# Designing a minibinder for a SPOR domain-containing protein

The target is a SPOR domain-containing protein from Microbulbifer.

Target sequence: MMADDEPEWQRIMVRGSLNTPDPVLQEVQRLEELGKVKDVVILESYPLQIWFSSDFETAQKLKSLSNKYSSSR

Starting binder, the first template: SNLTALELQDIIGEVVMIIAEDLGYLDLPPGQERYVIVTAEQLRAKLREVYPEVYEENHEKVRDWRVRVRKQ

Predicted complex (target, then binder):
């Protein structure tokens, strides 16, 4: 039985990519559907700022994804 | 001291989120896509209130910044 280890929800911001469709935003949306992310608010800057709540592990994965796109080719 | 462009953008995002909270935008009923535009004037005023030193050093850089806030 997976214990109900209630994660400490943290408020996190990650930057989107400059791509359309935006793979960072898509992943945030996918994780929201799975219940791993909640309370998503998008600031339409360039790049986007995607604010959400998640546990630490999920936040770290999304930060890593975001950083991948921060290094322009 | 001197902020990078990304650090400044992060501070601006924080200030925009404060404005969105003050406007009650984050508490809107579910089931309808909503957005609010944080104008450059609103942003400058709130930045000056919350982070006056950042405002004084960067107000020219943020003069034309406006941000559309969208709740998912």
């Amino acid at each position: 039985m997976m214990a109900d280890d209630e994660p400490e929800w943290q408020r996190i911001m990650v930057r989107g990519s400059l791509n359309t469709p935006d793979p960072v935003l898509q992943e945030v949306q996918r994780l929201e559907e799975l219940g791993k992310v909640k309370d998503v608010v998008i600031l339409e800057s360039y790049p986007l700022q995607i604010w959400f709540s998640s546990d630490f592990e999920t936040a770290q994965k999304l930060k890593s994804l975001s950083n991948k796109y921060s290094s322009s080719r | 001291s001197n902020l990078t462009a990304l650090e400044l953008q992060d501070i601006i995002g924080e200030v925009v989120m404060i404005i969105a909270e003050d406007l009650g935008y984050l508490d809107l009923p579910p089931g309808q896509e909503r957005y609010v535009i944080v104008t450059a004037e609103q942003l400058r005023a709130k930045l000056r209130e919350v982070y006056p030193e950042v405002y004084e050093e960067n107000h020219e850089k943020v003069r034309d910044w406006r941000v559309r806030v969208r709740k998912q």

All structures and effects on binding described here are computational predictions, not measurements.

## M17->L and Q32->D

Problem: How does the binder fare with M17->L in helix 1 and Q32->D in strand 1?

Solution: Predicted binding is weaker. M17 lies against target V41, L43 and W51, whereas leucine misses L43. Position 32 has no lasting target contact either way.

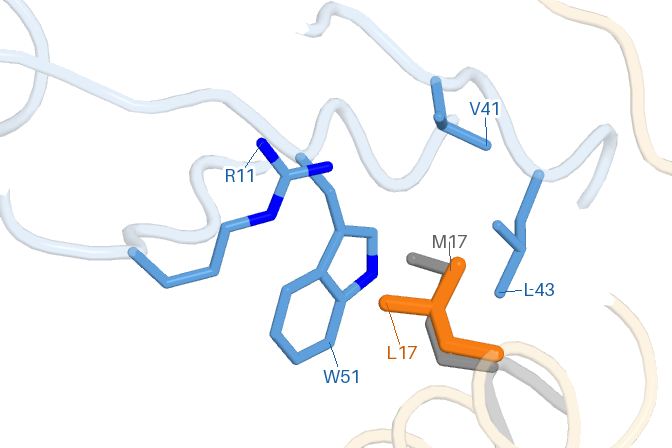
M17->L near target R11, V41, L43 and W51, with the old side chain gray, the new one orange and target residues blue. The close-ups each come from a single predicted structure, whose polar contacts are dashed; the text goes by what most predictions agree on, which may be fewer bonds.

## M17->L

Problem: What does M17->L do alone?

Solution: It is strongly disfavored by the calculation, and no reliable binding mode emerges. Shorter, branched leucine may fit methionine's hydrophobic site poorly. Q32->D apparently softens the penalty, though no contact shows how.

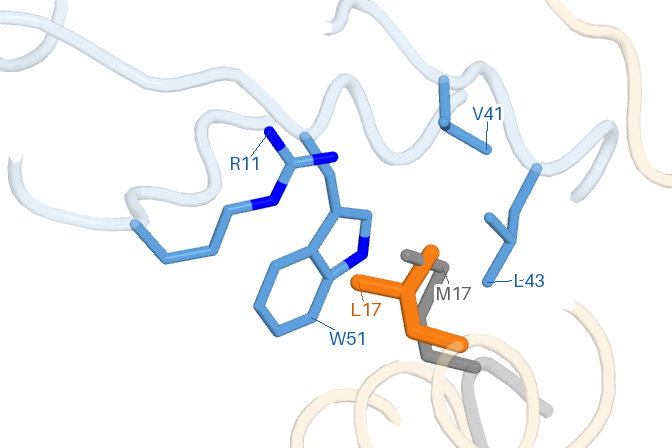
M17->L beside target R11, V41, L43 and W51.

## L6->E and M17->L

Problem: What if L6->E accompanies M17->L in helix 1?

Solution: Predicted binding is much weaker. L6 rests against target R15, which glutamate could in principle attract, but this variant cannot be placed reliably. M17->L alone could account for that.

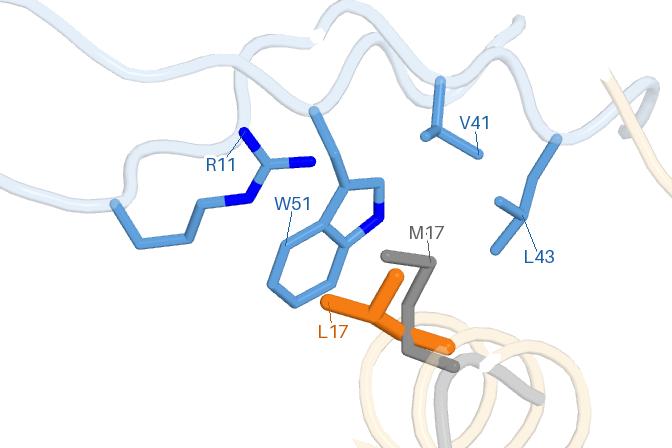
M17->L overlaid on the template's pose, with target R11, V41, L43 and W51.

## I12->L

Problem: Does moving a side-chain branch in helix 1, through I12->L, matter?

Solution: The substitution is predicted to improve binding and enters the template. Neither isomer steadily touches the target, but binder V67 gains contact with target E44, suggesting an indirect effect through the binder's own packing.

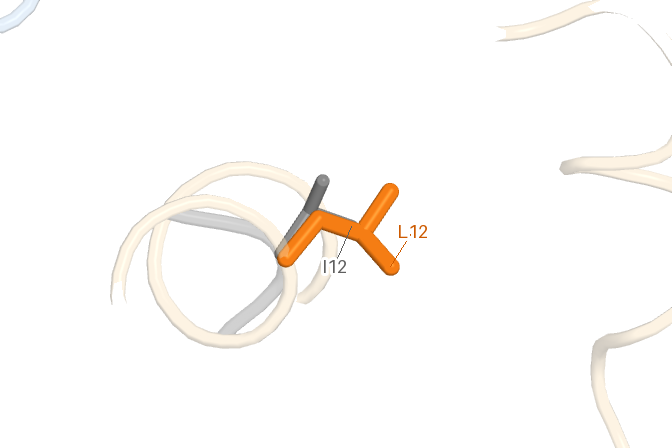
I12->L, with no target residue close enough to draw.

## D10->E and G13->I

Problem: What follows from enlarging two helix 1 residues with D10->E and G13->I?

Solution: The pair is computed to be highly unfavorable, leaving the binding mode uncertain. In the template, D10 forms a salt bridge with target R15, and G13 grazes target L43, Q49 and W51. Isoleucine may not fit where glycine does, although the longer acid could also contribute.

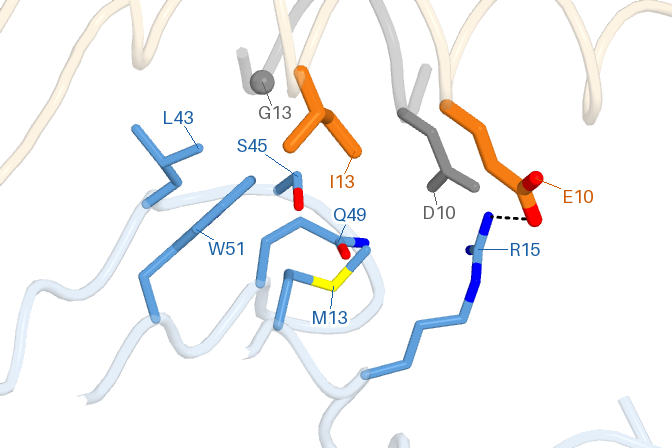
G13->I and D10->E among target M13, R15, L43, Q49 and W51.

## R68->E

Problem: What does the charge reversal R68->E do in strand 2?

Solution: It is predicted to destabilize the complex. The backbone hydrogen bond and packing with target E44 survive, but the salt bridge is lost. Attraction probably gives way to repulsion between the acids.

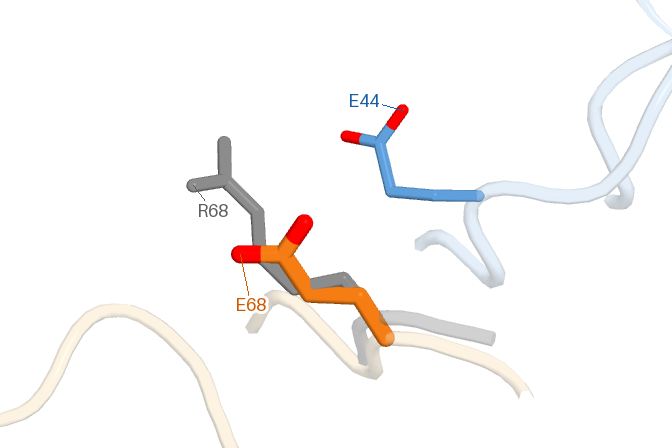
R68->E beside target E44.

## Q9->N and E21->S

Problem: How does helix 1 respond to the shorter side chains of Q9->N and E21->S?

Solution: Predicted binding is about the same, and the template stays. Position 9 keeps its hydrogen bond to target Q49, plausibly because it uses the backbone. Position 21 makes no regular contact before or after.

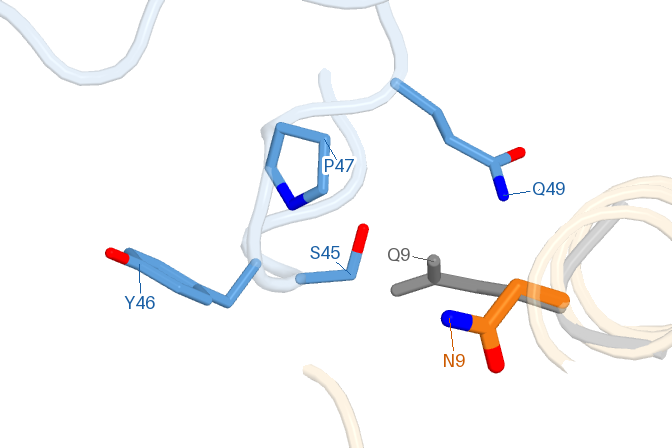
Q9->N near target S45, Y46, P47 and Q49.

## A20->L and Q32->G

Problem: What comes of pairing A20->L in helix 1 with Q32->G in strand 1?

Solution: The variant is favored by the calculation and becomes the template. Unlike alanine, L20 brushes target V41, while position 32 remains unengaged. Binder M17 loses target L43, and binder L26 loses target V41. Leucine may help cover the hydrophobic patch, but the contacts neither explain the gain well nor separate the substitutions.

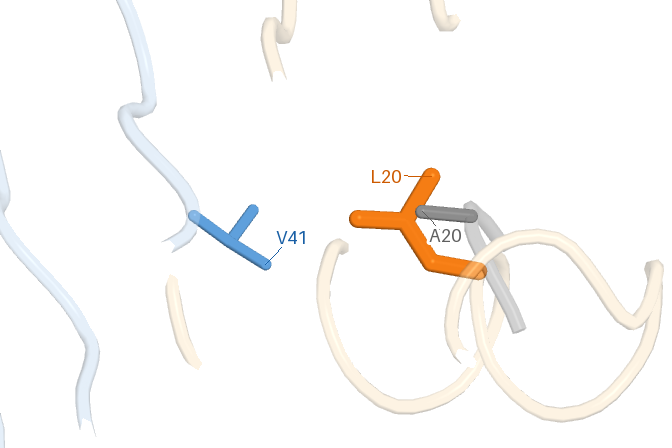
A20->L beside target V41.

## M17->Y

Problem: How does an aromatic ring with a hydroxyl, M17->Y, fare in helix 1?

Solution: It is predicted to impair binding severely. Tyrosine keeps target W51 and adds packing and a hydrogen bond with target R11, but loses target V41. The new polar contact seems a poor trade for methionine's hydrophobic fit.

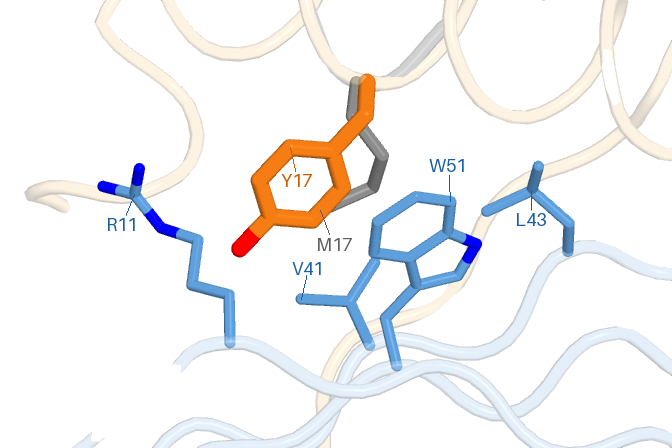
M17->Y with target R11, V41, L43 and W51.

## E14->D and M17->V

Problem: What happens when E14->D and M17->V shorten two helix 1 side chains?

Solution: Predicted binding is far weaker. Position 14 still skims target W51. Valine also meets W51 but loses target V41, probably for lack of reach, and binder D10 loses target M13. Neither substitution is tested alone.

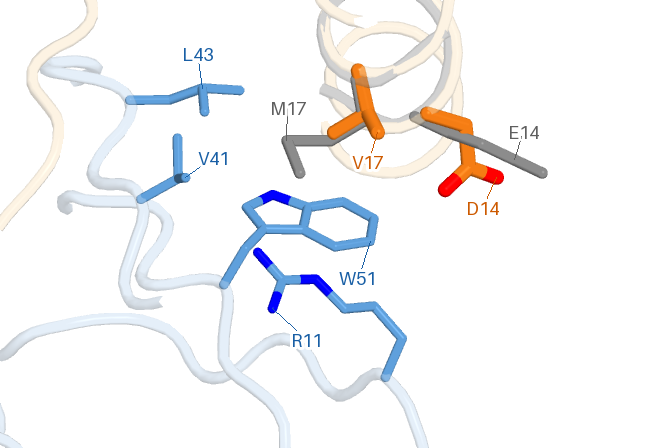
M17->V and E14->D near target R11, V41, L43 and W51.

## V16->H

Problem: What is the effect of V16->H in helix 1?

Solution: It is computed to be very unfavorable. Histidine touches target L43 as valine does, but binder V67 trades L43 for target S45. The larger, polar ring may disturb how helix and strand close around that leucine.

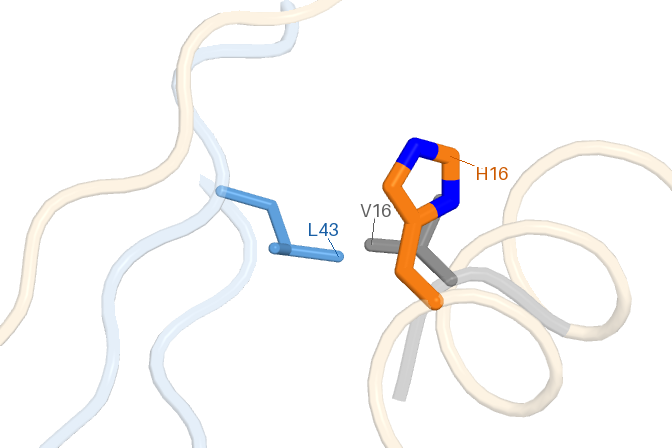
V16->H beside target L43.

## L12->I and G32->Q

Problem: What if L12->I and G32->Q restore two starting residues while the binder keeps L20?

Solution: The reversal is disfavored by the calculation. Neither position steadily contacts the target, yet binder V67 loses target E44. This mirrors I12->L and supports an indirect role for L12, leaving the contribution of G32 unresolved.

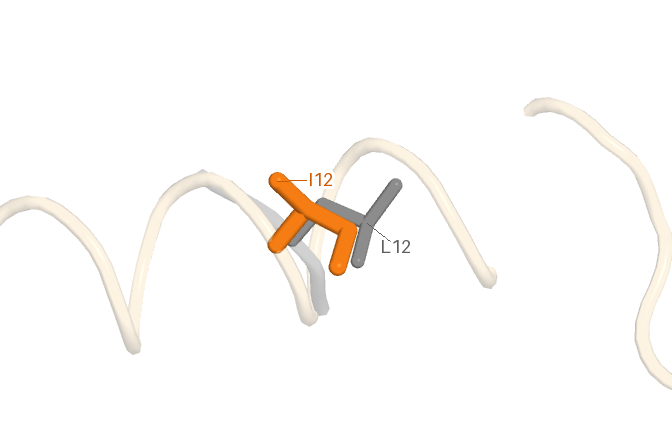
L12->I, with no target residue near enough to show.

## M17->F

Problem: How does a wholly nonpolar ring, M17->F, compare with methionine?

Solution: It is predicted to destabilize the complex greatly. Phenylalanine retains target V41 and W51 and adds target R11, so lost contacts are no explanation. A rigid ring may fit less well than a flexible chain.

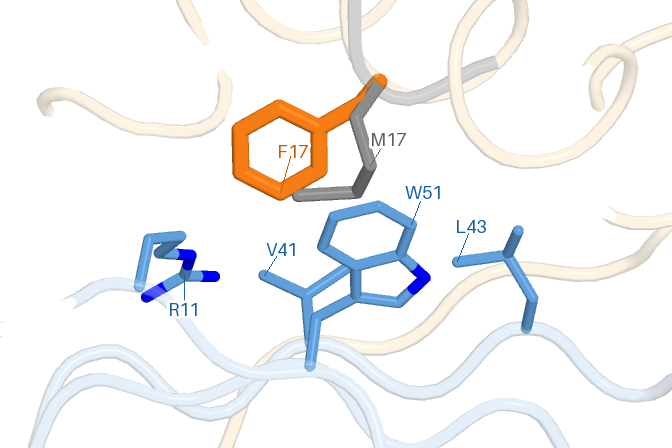
M17->F among target R11, V41, L43 and W51.

## M17->Q

Problem: What about M17->Q, which offers similar length with a polar tip?

Solution: The calculation strongly disfavors it. Glutamine keeps target W51 and hydrogen-bonds to target R11, but gives up target V41. Together, the position 17 variants suggest a need for length, flexibility and hydrophobicity at once.

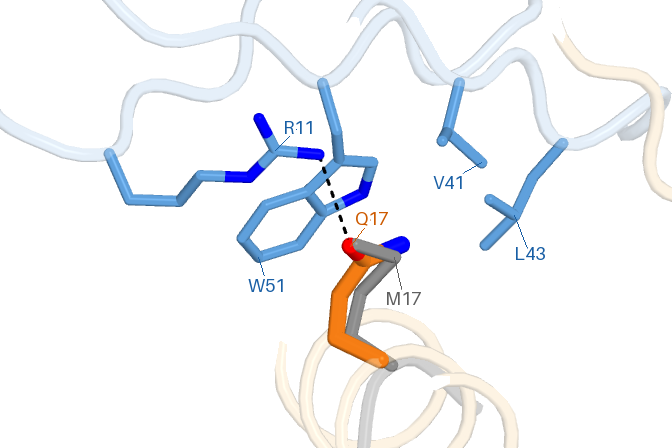
M17->Q near target R11, V41, L43 and W51.

## G13->F and R70->M

Problem: How do G13->F in helix 1 and R70->M in strand 2 fare together?

Solution: Predicted binding is much weaker, with no dependable arrangement of the complex. Methionine cannot reproduce the salt bridge from R70 to target E44, and phenylalanine may crowd target L43, Q49 and W51. Either could be responsible.

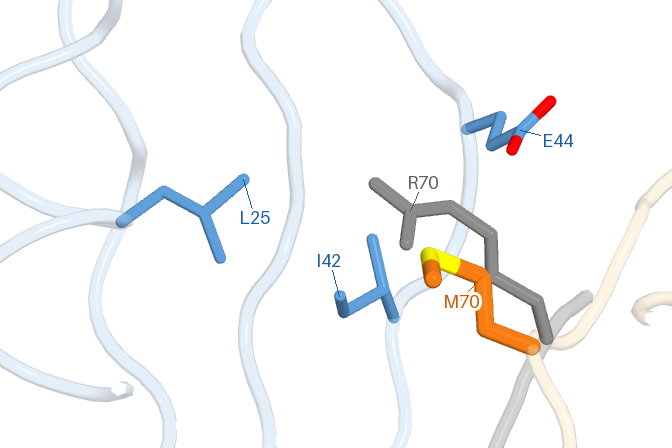
R70->M overlaid on the template's pose, with target L25, I42 and E44.

## D10->P and K71->R

Problem: What results from D10->P in helix 1 plus K71->R in strand 2?

Solution: The pair is predicted to impair binding. Proline forfeits the salt bridge to target R15 and only grazes target M13, where aspartate packs; it may also distort the helix. Binder L6 loses R15 too. Position 71 stays in faint contact with target V40 and V41, making proline the likelier cause.

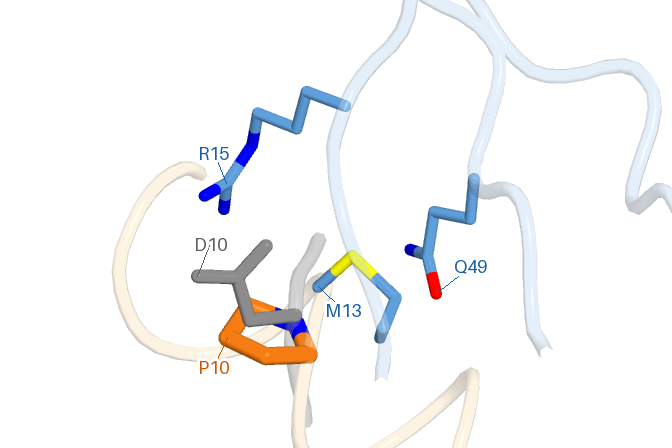
D10->P near target M13, R15 and Q49.

## R70->V

Problem: What does a small, strand-forming residue do in R70->V?

Solution: The substitution is computed to be unfavorable. Valine keeps the backbone hydrogen bond with target I42 and touches target E44, but loses the I42 packing and E44 salt bridge. Arginine's reach and charge both appear useful.

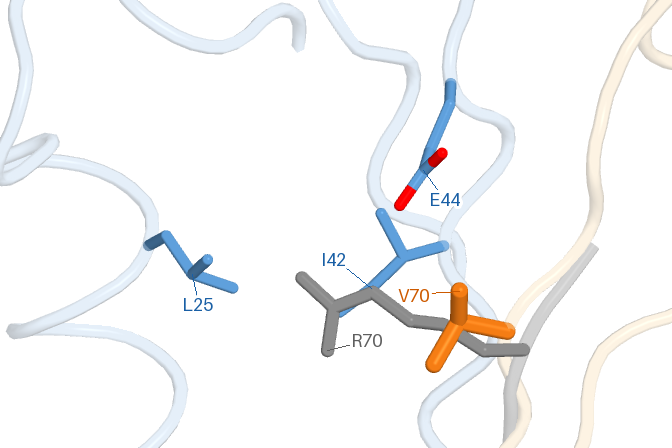
R70->V beside target L25, I42 and E44.

## N58->H and V69->I

Problem: What happens with N58->H in helix 3 and V69->I in strand 2?

Solution: Predicted binding is stronger, and both enter the template. The binder shifts, and position 69 moves from target L43 to V41. Binder M17 regains L43, and binder W65 meets target L43 and S45. Binder D10 loses target M13, while binder V67 loses its packing and R68 its backbone bond with target E44. Fuller burial of L43 may outweigh these losses. Position 58 makes no lasting contact, but neither substitution is isolated.

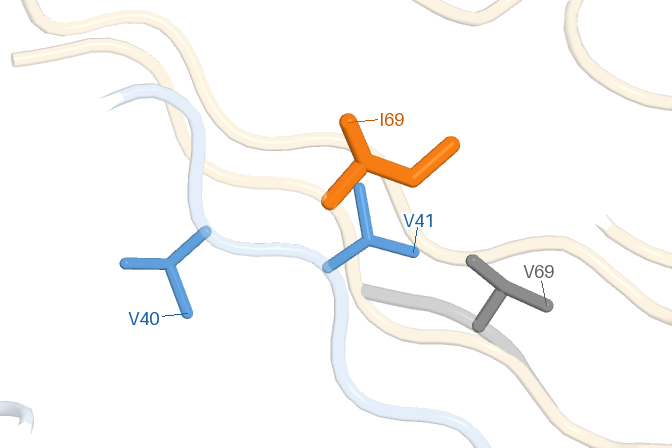
V69->I near target V40 and V41, with the old binder overlaid on the new pose.

## V67->A and Q72->I

Problem: What follows from V67->A in strand 2 and Q72->I at the binder's end?

Solution: The variant is predicted to destabilize the complex substantially. The binder shifts, and position 72 leaves target E32 for Q29, V40 and I42. Binder R68, R70 and I72 gain backbone bonds to target E44, I42 and V40, respectively. A67 still touches target L43, but binder M17 loses it, and binder W65 loses target S45 and Q49. The new pairing apparently cannot repay the lost packing.

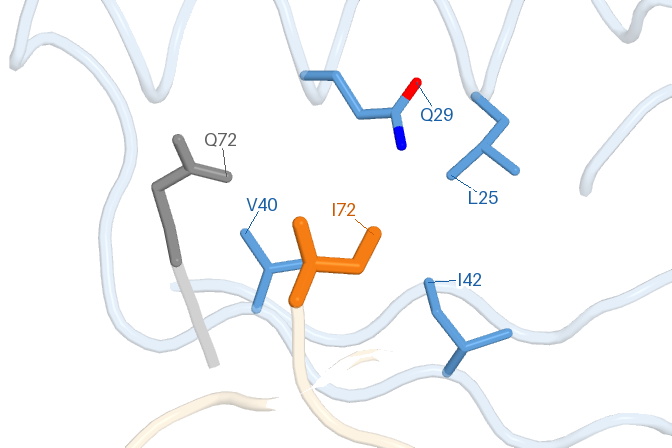
Q72->I near target L25, Q29, V40 and I42, with the old binder overlaid on the new pose.

## The resulting design

The best design carries I12->L, A20->L, Q32->G, N58->H and V69->I, and its predicted binding is far stronger than at the start.

Final sequence: SNLTALELQDILGEVVMIILEDLGYLDLPPGGERYVIVTAEQLRAKLREVYPEVYEEHHEKVRDWRVRIRKQ

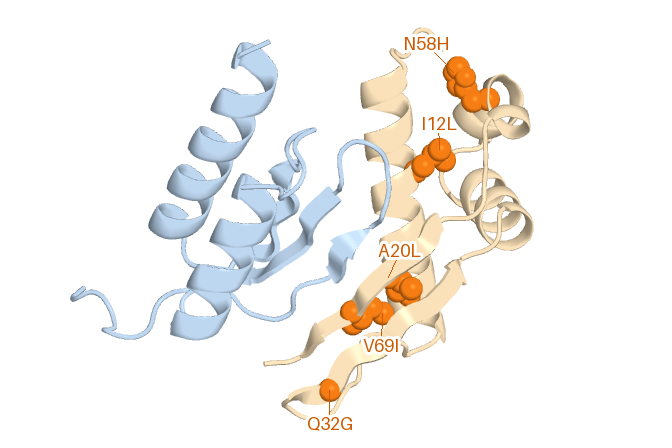
The final complex, with the target pale blue, the binder pale orange and side chains that differ from the start as orange spheres.

## What this target wants

The predictions favor closely fitted nonpolar cover for target V41, L43 and W51, supplied by binder V16, M17, W65, V67 and I69. Methionine is preferred to every alternative tried at position 17, and leucine at position 12 seems to help indirectly. Binder L6 and D10 offer target R15 a nonpolar surface and an acid.

They also favor a positively charged strand along the target's strand edge. In the confidently modelled final interface, binder R66, R68 and R70 pair with the backbones of target E44, I42 and V40, two positions out of register with the start. Salt bridges join binder R66 and R68 to target E44, R70 to target E32, and K71 to target D39.

The calculations argue against rings, branches or polar groups at binder position 17, histidine at 16, and removing the arginines at 68 and 70. On the evidence of paired substitutions only, they also discourage bulk at 13, proline at 10, and alanine at 67 together with isoleucine at 72.